Engineer: Which surface does this antibody Fv cover?

Analyst: It covers a mostly helical face of a Lactobacillus HAD hydrolase-like protein, including a short loop between helices, where hydrophobic side chains mix with charged ones. Every structure and binding effect here is computed rather than measured.

Engineer: The target sequence is: MDGTLVDSERLYFQTRKEVLAKYGFDYQKSENNKLLATGFEPTLRYLQQKTGDKVLGQKIFDEALALFNEKRPKIPVF

The starting design is: VH: QVQLVQSGAEVKKPGASVKVSCKAFGYTFTDDGIHWVRQAPGQGLEWVGWIIPNDGDTNYAQKFQGRVTMTRDTSISTAYMELSRLRSDDTAVYYCARFWYANWAFDIWGQGTMVTVSS VL: DIQMTQSPSSVSASVGDRVTIACRASESIGFVLNWYQQRPGKAPQLLIYAASSLQSGVPSRFSGSGSGTDFTLTINSLQPEDFATYYCQQSFSENATFGGGTKLEIK

In silico complex, binder last:
Amino acid sequence: MDGTLVDSERLYFQTRKEVLAKYGFDYQKSENNKLLATGFEPTLRYLQQKTGDKVLGQKIFDEALALFNEKRPKIPVF
Amino acid sequence: QVQLVQSGAEVKKPGASVKVSCKAFGYTFTDDGIHWVRQAPGQGLEWVGWIIPNDGDTNYAQKFQGRVTMTRDTSISTAYMELSRLRSDDTAVYYCARFWYANWAFDIWGQGTMVTVSS
Amino acid sequence: DIQMTQSPSSVSASVGDRVTIACRASESIGFVLNWYQQRPGKAPQLLIYAASSLQSGVPSRFSGSGSGTDFTLTINSLQPEDFATYYCQQSFSENATFGGGTKLEIK
């Protein structure tokens, strides 16, 4: 398979790591791995707990999702 | 290209166990979750549980707690669901589905495995 | 668990019609509501994710709307290939749940 496409998990992990670092928090792959099957609310709750701030956790969640959607490759619909 | 391919149909007696496989192709198996969903004949979709292939962590619907075990073998990109102490109302098509965790949706489904439990 | 209630359970419509299918969650799920199409004898296929986002390859006659507890799937200008059962499903909680399904029959 051509290596020019970025796996969406790796891009999403890197995007979340980037946004968390902007607000002074570390984010490890091992943390991200625990969320791969869980859902929206557990992911949001994790970020709120990690930051100790429900509003900041929500903001980070929203920013990471928005940044991921901006960066992800788009495949034309035929 | 991206696909999930499941093992073939099974016929079982009540009280037996069944183990269904789900092999992933065309993506990195450990990057996304795998959920299992079943459908009894003429009925709707019923969620069974999930596994995180990366570390083997699982979560099961309460209805199946104690009877279902989900495992995986990352060396062959394969997830498994085993259901024990089968009864006739376990007769269903069992699907595996990739959980697209960035958007929280099941974007790729296996073809389904019919499990028939009859005396 | 979050209960998902679909209505109607079945609907008959003609080619060219607009059909609307409703899905209600027992508690707020934000926008984390997906729609699947299942043709007879086939696996489900993702149509819409995040309430209103069209999956790649899905015709634009399909649309989704809603948030919180109330969601709709709309099919504009119904086509013969749209004869199928439609399911809503929430991924808000760690335990995914499905609506009961809506069987669409074409007259």

Numbering runs sequentially along each chain, and the parent is the best design so far. How does VH G33I + VL S56F fare?

Analyst: It is strongly disfavored by the calculation. In the parent, VH G33 in CDR-H1 makes a backbone-to-backbone hydrogen bond with target L36, while VL S56 in CDR-L2 grazes target I75 and V77. The new design cannot be placed reliably, and this pair alone cannot show which change is responsible. Neither is kept.

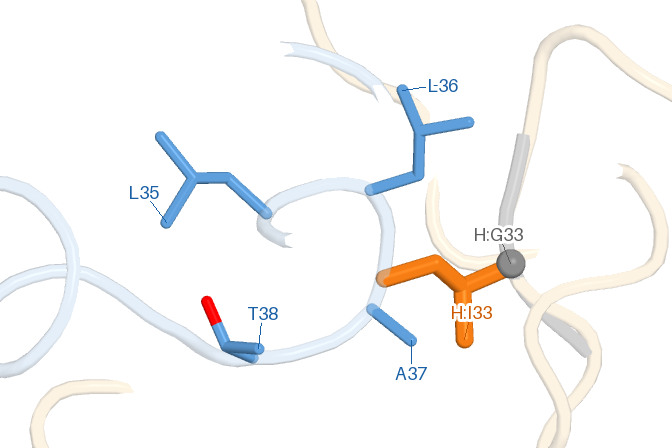
VH G33I is overlaid on the parent's pose near target L35, L36, A37 and T38, with the old side chain gray, the new one orange and target residues blue. The close-ups each come from a single predicted structure, whose polar contacts are dashed; the text follows the consensus of the predictions, so the two can differ.

Engineer: What about VH D32S + VL S91H?

Analyst: Predicted affinity is about the same, so the parent stays. VL H91 in CDR-L3 keeps the backbone hydrogen bond with target F40, adds one to the target A37 backbone and rests against target T38 and G39. VH position 32 remains peripheral. Elsewhere, VH D31 gains a salt bridge with target K29, while VH N54 loses its hydrogen bond to target N33. Gains and losses may cancel.

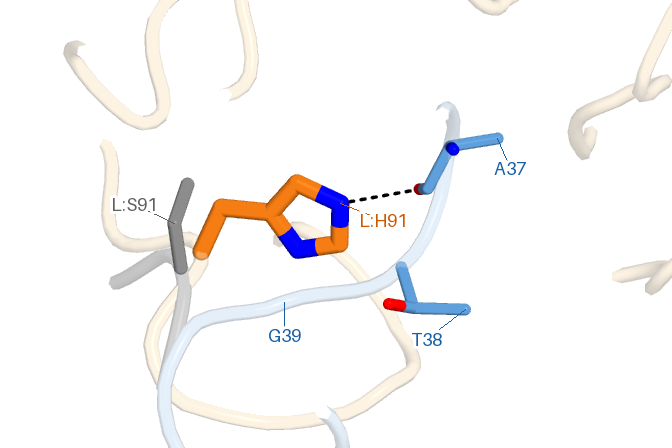
VL S91H is shown with target A37, T38 and G39.

Engineer: And VH W100N?

Analyst: That design is a much poorer predicted binder and is set aside. VH W100 in CDR-H3 only brushes target S8 and R72, yet asparagine leaves no dependable pose. Such light contacts don't explain the drop.

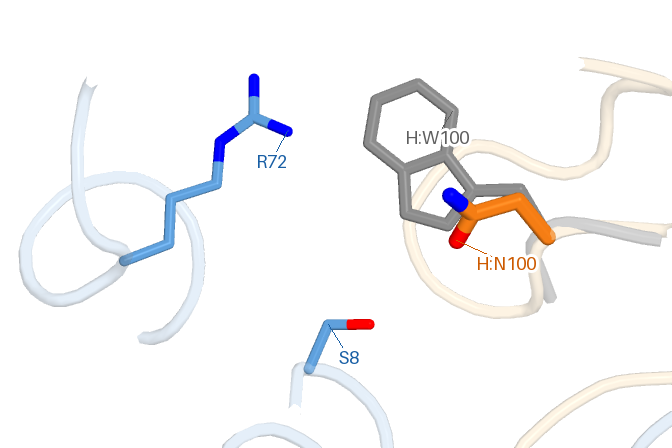
VH W100N is overlaid on the parent's pose beside target S8 and R72.

Engineer: What does VH G33I do alone?

Analyst: It is predicted to impair binding severely, even without the VL change, and is dropped. No trustworthy pose emerges. Having no side chain probably lets glycine approach closely enough for its backbone hydrogen bond with target L36, whereas branched isoleucine would get in the way.

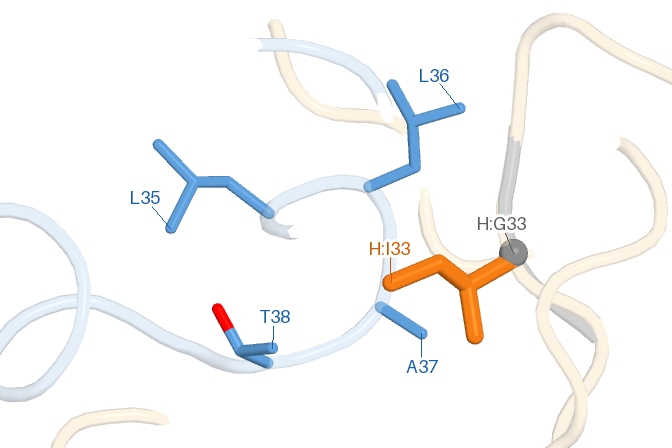
VH G33I is laid onto the parent's pose with target L35, L36, A37 and T38.

Engineer: How about VH T28S?

Analyst: The change is predicted to be tolerated, without a gain, so it isn't kept. Threonine skims target D7, and serine makes no lasting contact, suggesting that this edge of CDR-H1 contributes little.

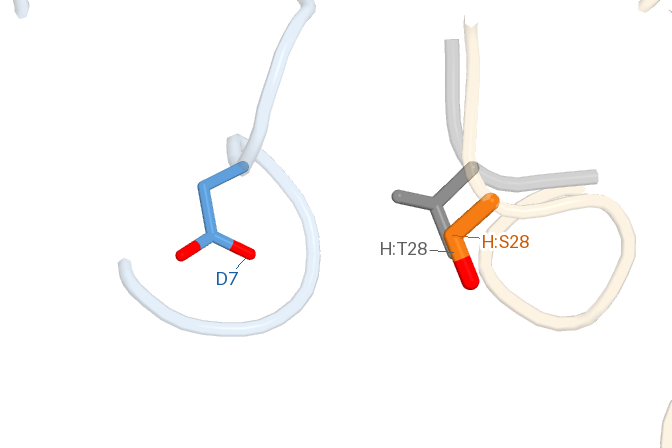
VH T28S is shown near target D7.

Engineer: And VH G33L?

Analyst: Predicted affinity is far lower, and glycine stays. Leucine branches farther from the backbone than isoleucine, but the pose is again uncertain. Bulk itself may be the obstacle beside target L36.

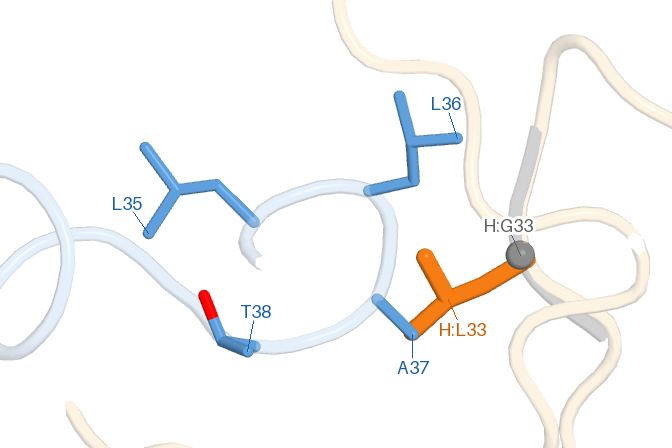
VH G33L is overlaid on the parent's pose near target L35, L36, A37 and T38.

Engineer: What happens with VL G30R?

Analyst: The calculation strongly favors it, and this design becomes the parent. Glycine at this CDR-L1 position has no stable contact, whereas arginine lies against target F40. Its long chain and flat guanidinium group suit an aromatic ring, which may explain the gain. CDR-H3 contacts shift too: VH Y101 gains packing with target R16 and a hydrogen bond to target T43, and VH N103 bonds to target R72, though some packing on target L36 and Y12 is lost.

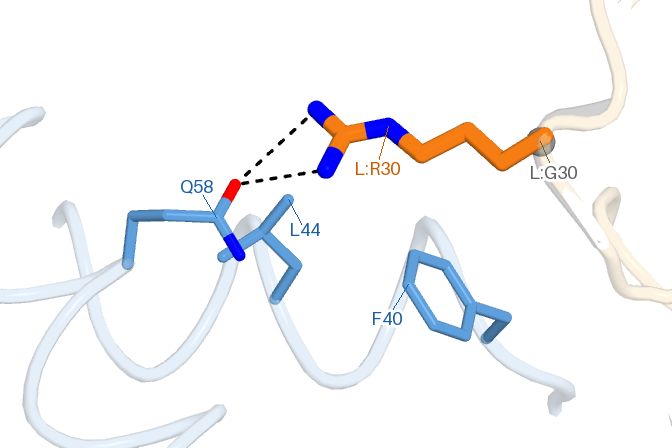
VL G30R is shown with target F40, L44 and Q58.

Engineer: How does VH W50V compare?

Analyst: It is predicted to be very damaging and is discarded. The CDR-H2 tryptophan covers target A37 and T38, while valine hardly reaches target A37. This stretch of loop seems to need a broad surface against it.

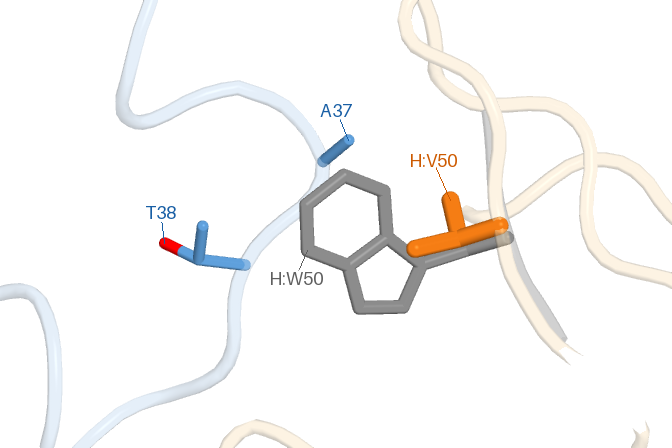
VH W50V is shown beside target A37 and T38.

Engineer: And VH I52W?

Analyst: This is a far poorer predicted binder, so isoleucine remains. It fits against target K34 and A37, but with tryptophan the complex cannot be modelled with confidence. The indole is plausibly too large for the space.

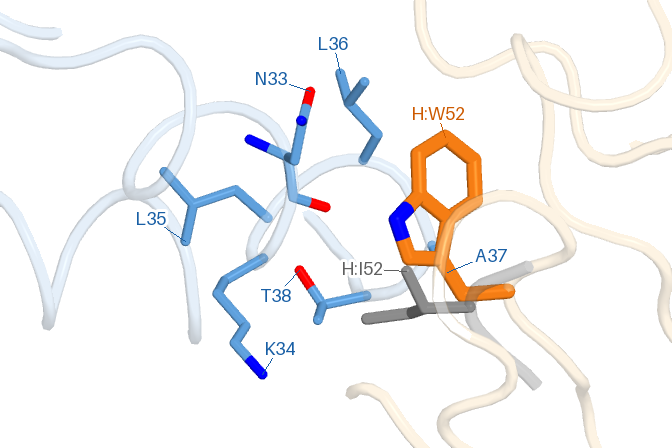
VH I52W is laid onto the parent's pose along target N33 through T38.

Engineer: What about VH F99R?

Analyst: The calculation heavily disfavors it, and the parent stands. The CDR-H3 phenylalanine sits against target A37, while arginine hydrogen bonds to the backbone of target A37 and T38. Meanwhile VH Y101 loses contacts with target L35 and T43, and VH N103 loses its bond to target R72. The new bonds probably cannot repay the cost of burying a charge and disturbing neighbors.

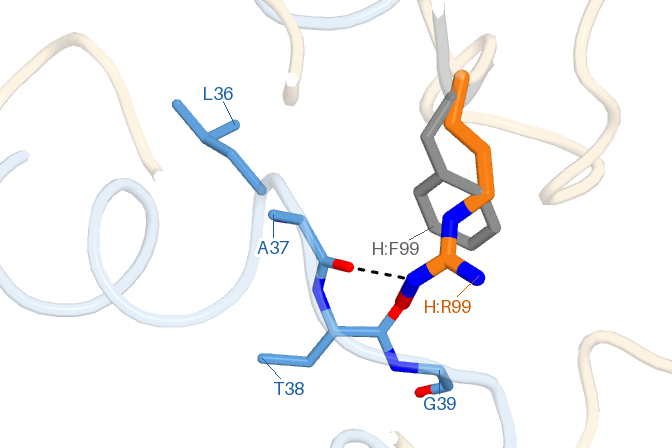
VH F99R is shown with target L36, A37, T38 and G39.

Engineer: What does VL S56F do alone?

Analyst: Predicted affinity is essentially unchanged, and serine is retained. Serine has no persistent contact in this parent. Phenylalanine meets target F78, and VH D55 gains a salt bridge with target K34, but these additions bring no evident advantage.

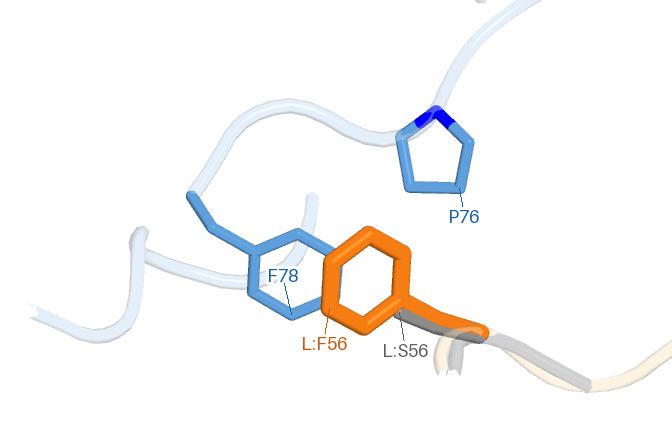
VL S56F is shown near target P76 and F78, with the parent laid onto the new pose.

Engineer: And VH D32S + VH A102F?

Analyst: Together they are predicted to improve binding, and both enter the parent. Alanine contacts only target F68, while phenylalanine also reaches target S8, E9 and Y12. VH S32 lightly touches target L36, where aspartate has no steady contact. Among other shifts, VH W100 now leans on target E9. Filling space between the target's aromatic rings is a plausible explanation, but neither change is tested alone.

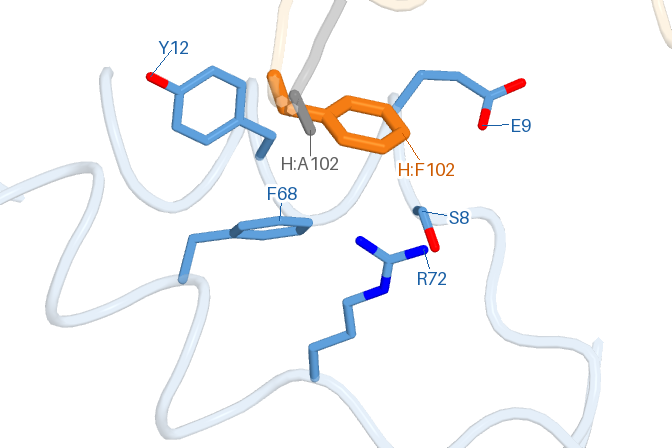
VH A102F is shown with target S8, E9, Y12, F68 and R72.

Engineer: How does VH W100N fare in this parent?

Analyst: Here it is predicted to be advantageous and is carried forward. Asparagine gives up tryptophan's packing on target E9 and makes no regular contact itself. However, VH Y101 gains a hydrogen bond to the target F13 backbone, and VH N103 bonds to target R72. Perhaps a smaller residue lets CDR-H3 settle once bulky VH F102 is present. The same change is strongly disfavored in the starting design, so its effect depends on the surrounding sequence.

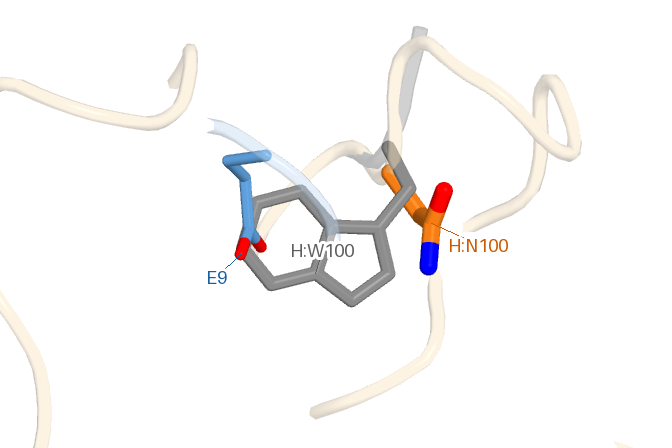
VH W100N is shown beside target E9.

Engineer: What about VL R30Y?

Analyst: Predicted affinity falls sharply, so arginine stays. In this parent it both lies against target F40 and hydrogen bonds to target Q58. Tyrosine yields no reliable pose, perhaps because its rigid ring cannot reproduce that combination.

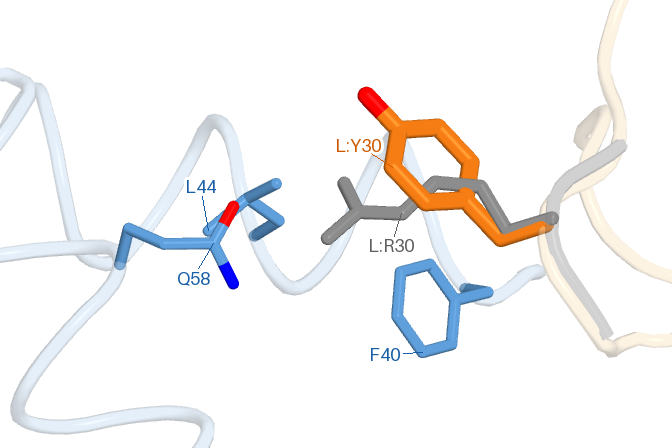
VL R30Y is overlaid on the parent's pose near target F40, L44 and Q58.

Engineer: And VH D55W?

Analyst: It is predicted to impair binding and is left out. The CDR-H2 aspartate forms a salt bridge with target K34, which tryptophan trades for packing on target S30. Charge pairing appears more useful here than added surface.

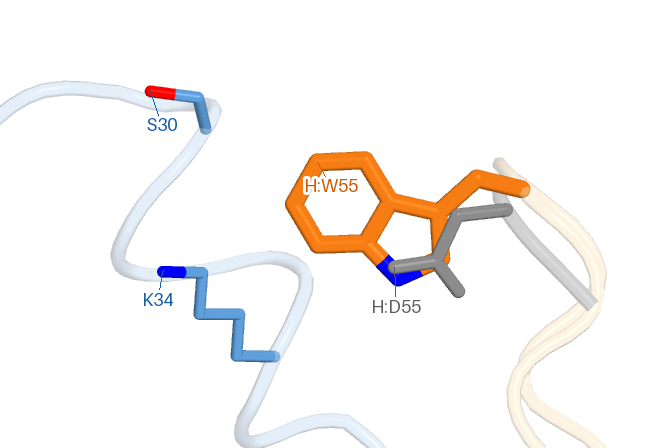
VH D55W is shown with target S30 and K34.

Engineer: How about VH D31L + VL S93F?

Analyst: The pair makes a poorer predicted binder, and neither is adopted. Leucine removes a negative charge near target D7, keeps contact with target E9 and adds target R10. Either residue at VL position 93 merely grazes target G39 and P42. These contacts don't account for the loss, and the two effects cannot be separated.

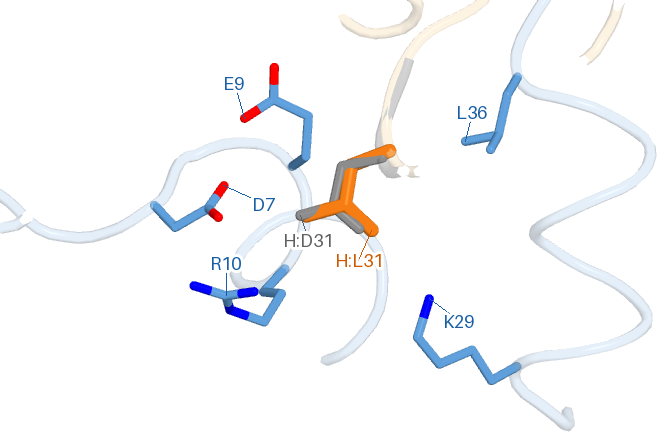
VH D31L is shown with target D7, E9, R10, K29 and L36.

Engineer: And VH G33N?

Analyst: It is strongly disfavored by the calculation, leaving the parent in place. Glycine bonds to the target L36 backbone, while asparagine gives no credible pose. A polar side chain thus fares like the hydrophobic ones, suggesting a lack of room or a backbone shape that needs glycine.

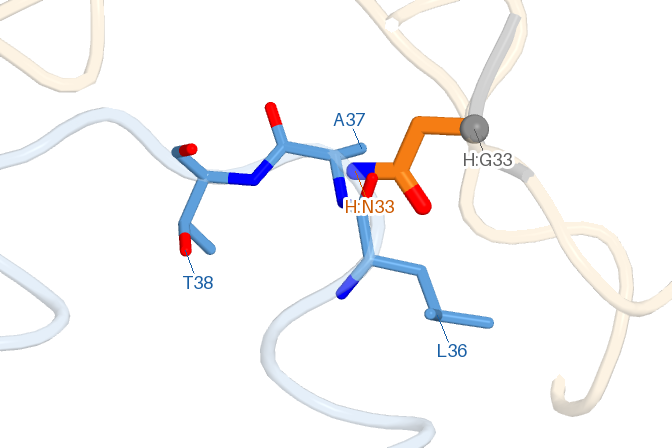
VH G33N is laid onto the parent's pose beside target L36, A37 and T38.

Engineer: Which design is best overall?

Analyst: The one with VH D32S + VH W100N + VH A102F + VL G30R. Its predicted affinity is far higher than the starting design's, and its interface is modelled with confidence. Its sequence is: VH: QVQLVQSGAEVKKPGASVKVSCKAFGYTFTDSGIHWVRQAPGQGLEWVGWIIPNDGDTNYAQKFQGRVTMTRDTSISTAYMELSRLRSDDTAVYYCARFNYFNWAFDIWGQGTMVTVSS VL: DIQMTQSPSSVSASVGDRVTIACRASESIRFVLNWYQQRPGKAPQLLIYAASSLQSGVPSRFSGSGSGTDFTLTINSLQPEDFATYYCQQSFSENATFGGGTKLEIK

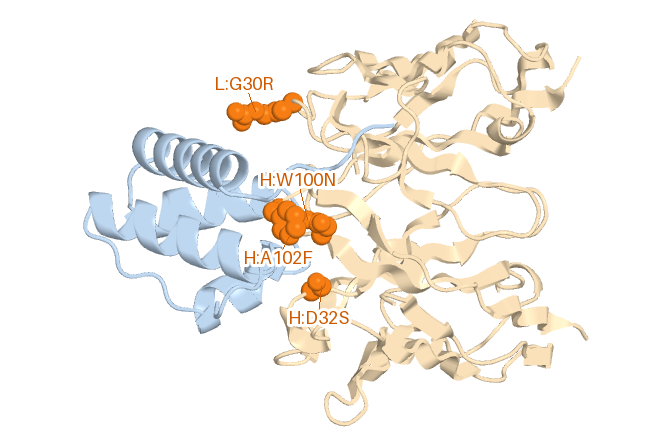
The whole final complex shows the target in pale blue, the binder in pale orange and side chains that differ from the start as orange spheres.

Engineer: What does this target want from a binder?

Analyst: The predictions favor a close fit along target L36 to T38: glycine at VH 33 for backbone pairing, broad aromatics at VH 50 and 99, and a moderate hydrophobic side chain at VH 52. Around target F40 they favor arginine at VL 30, alongside packing by VH W104 and VL F31, V32 and F92, and backbone bonds from VL 91 and 92. They also prefer aspartate at VH 55, facing target K34. Phenylalanine at VH 102, against target Y12 and F68, is favored together with VH S32, and asparagine at VH 100 is favored only in the design containing both.

They argue against any of the tested side chains at VH 33, shrinking VH 50, tryptophan at VH 52 or 55, positive charge at VH 99 and tyrosine at VL 30. Extra contacts alone, as at VL 56, need not raise predicted affinity.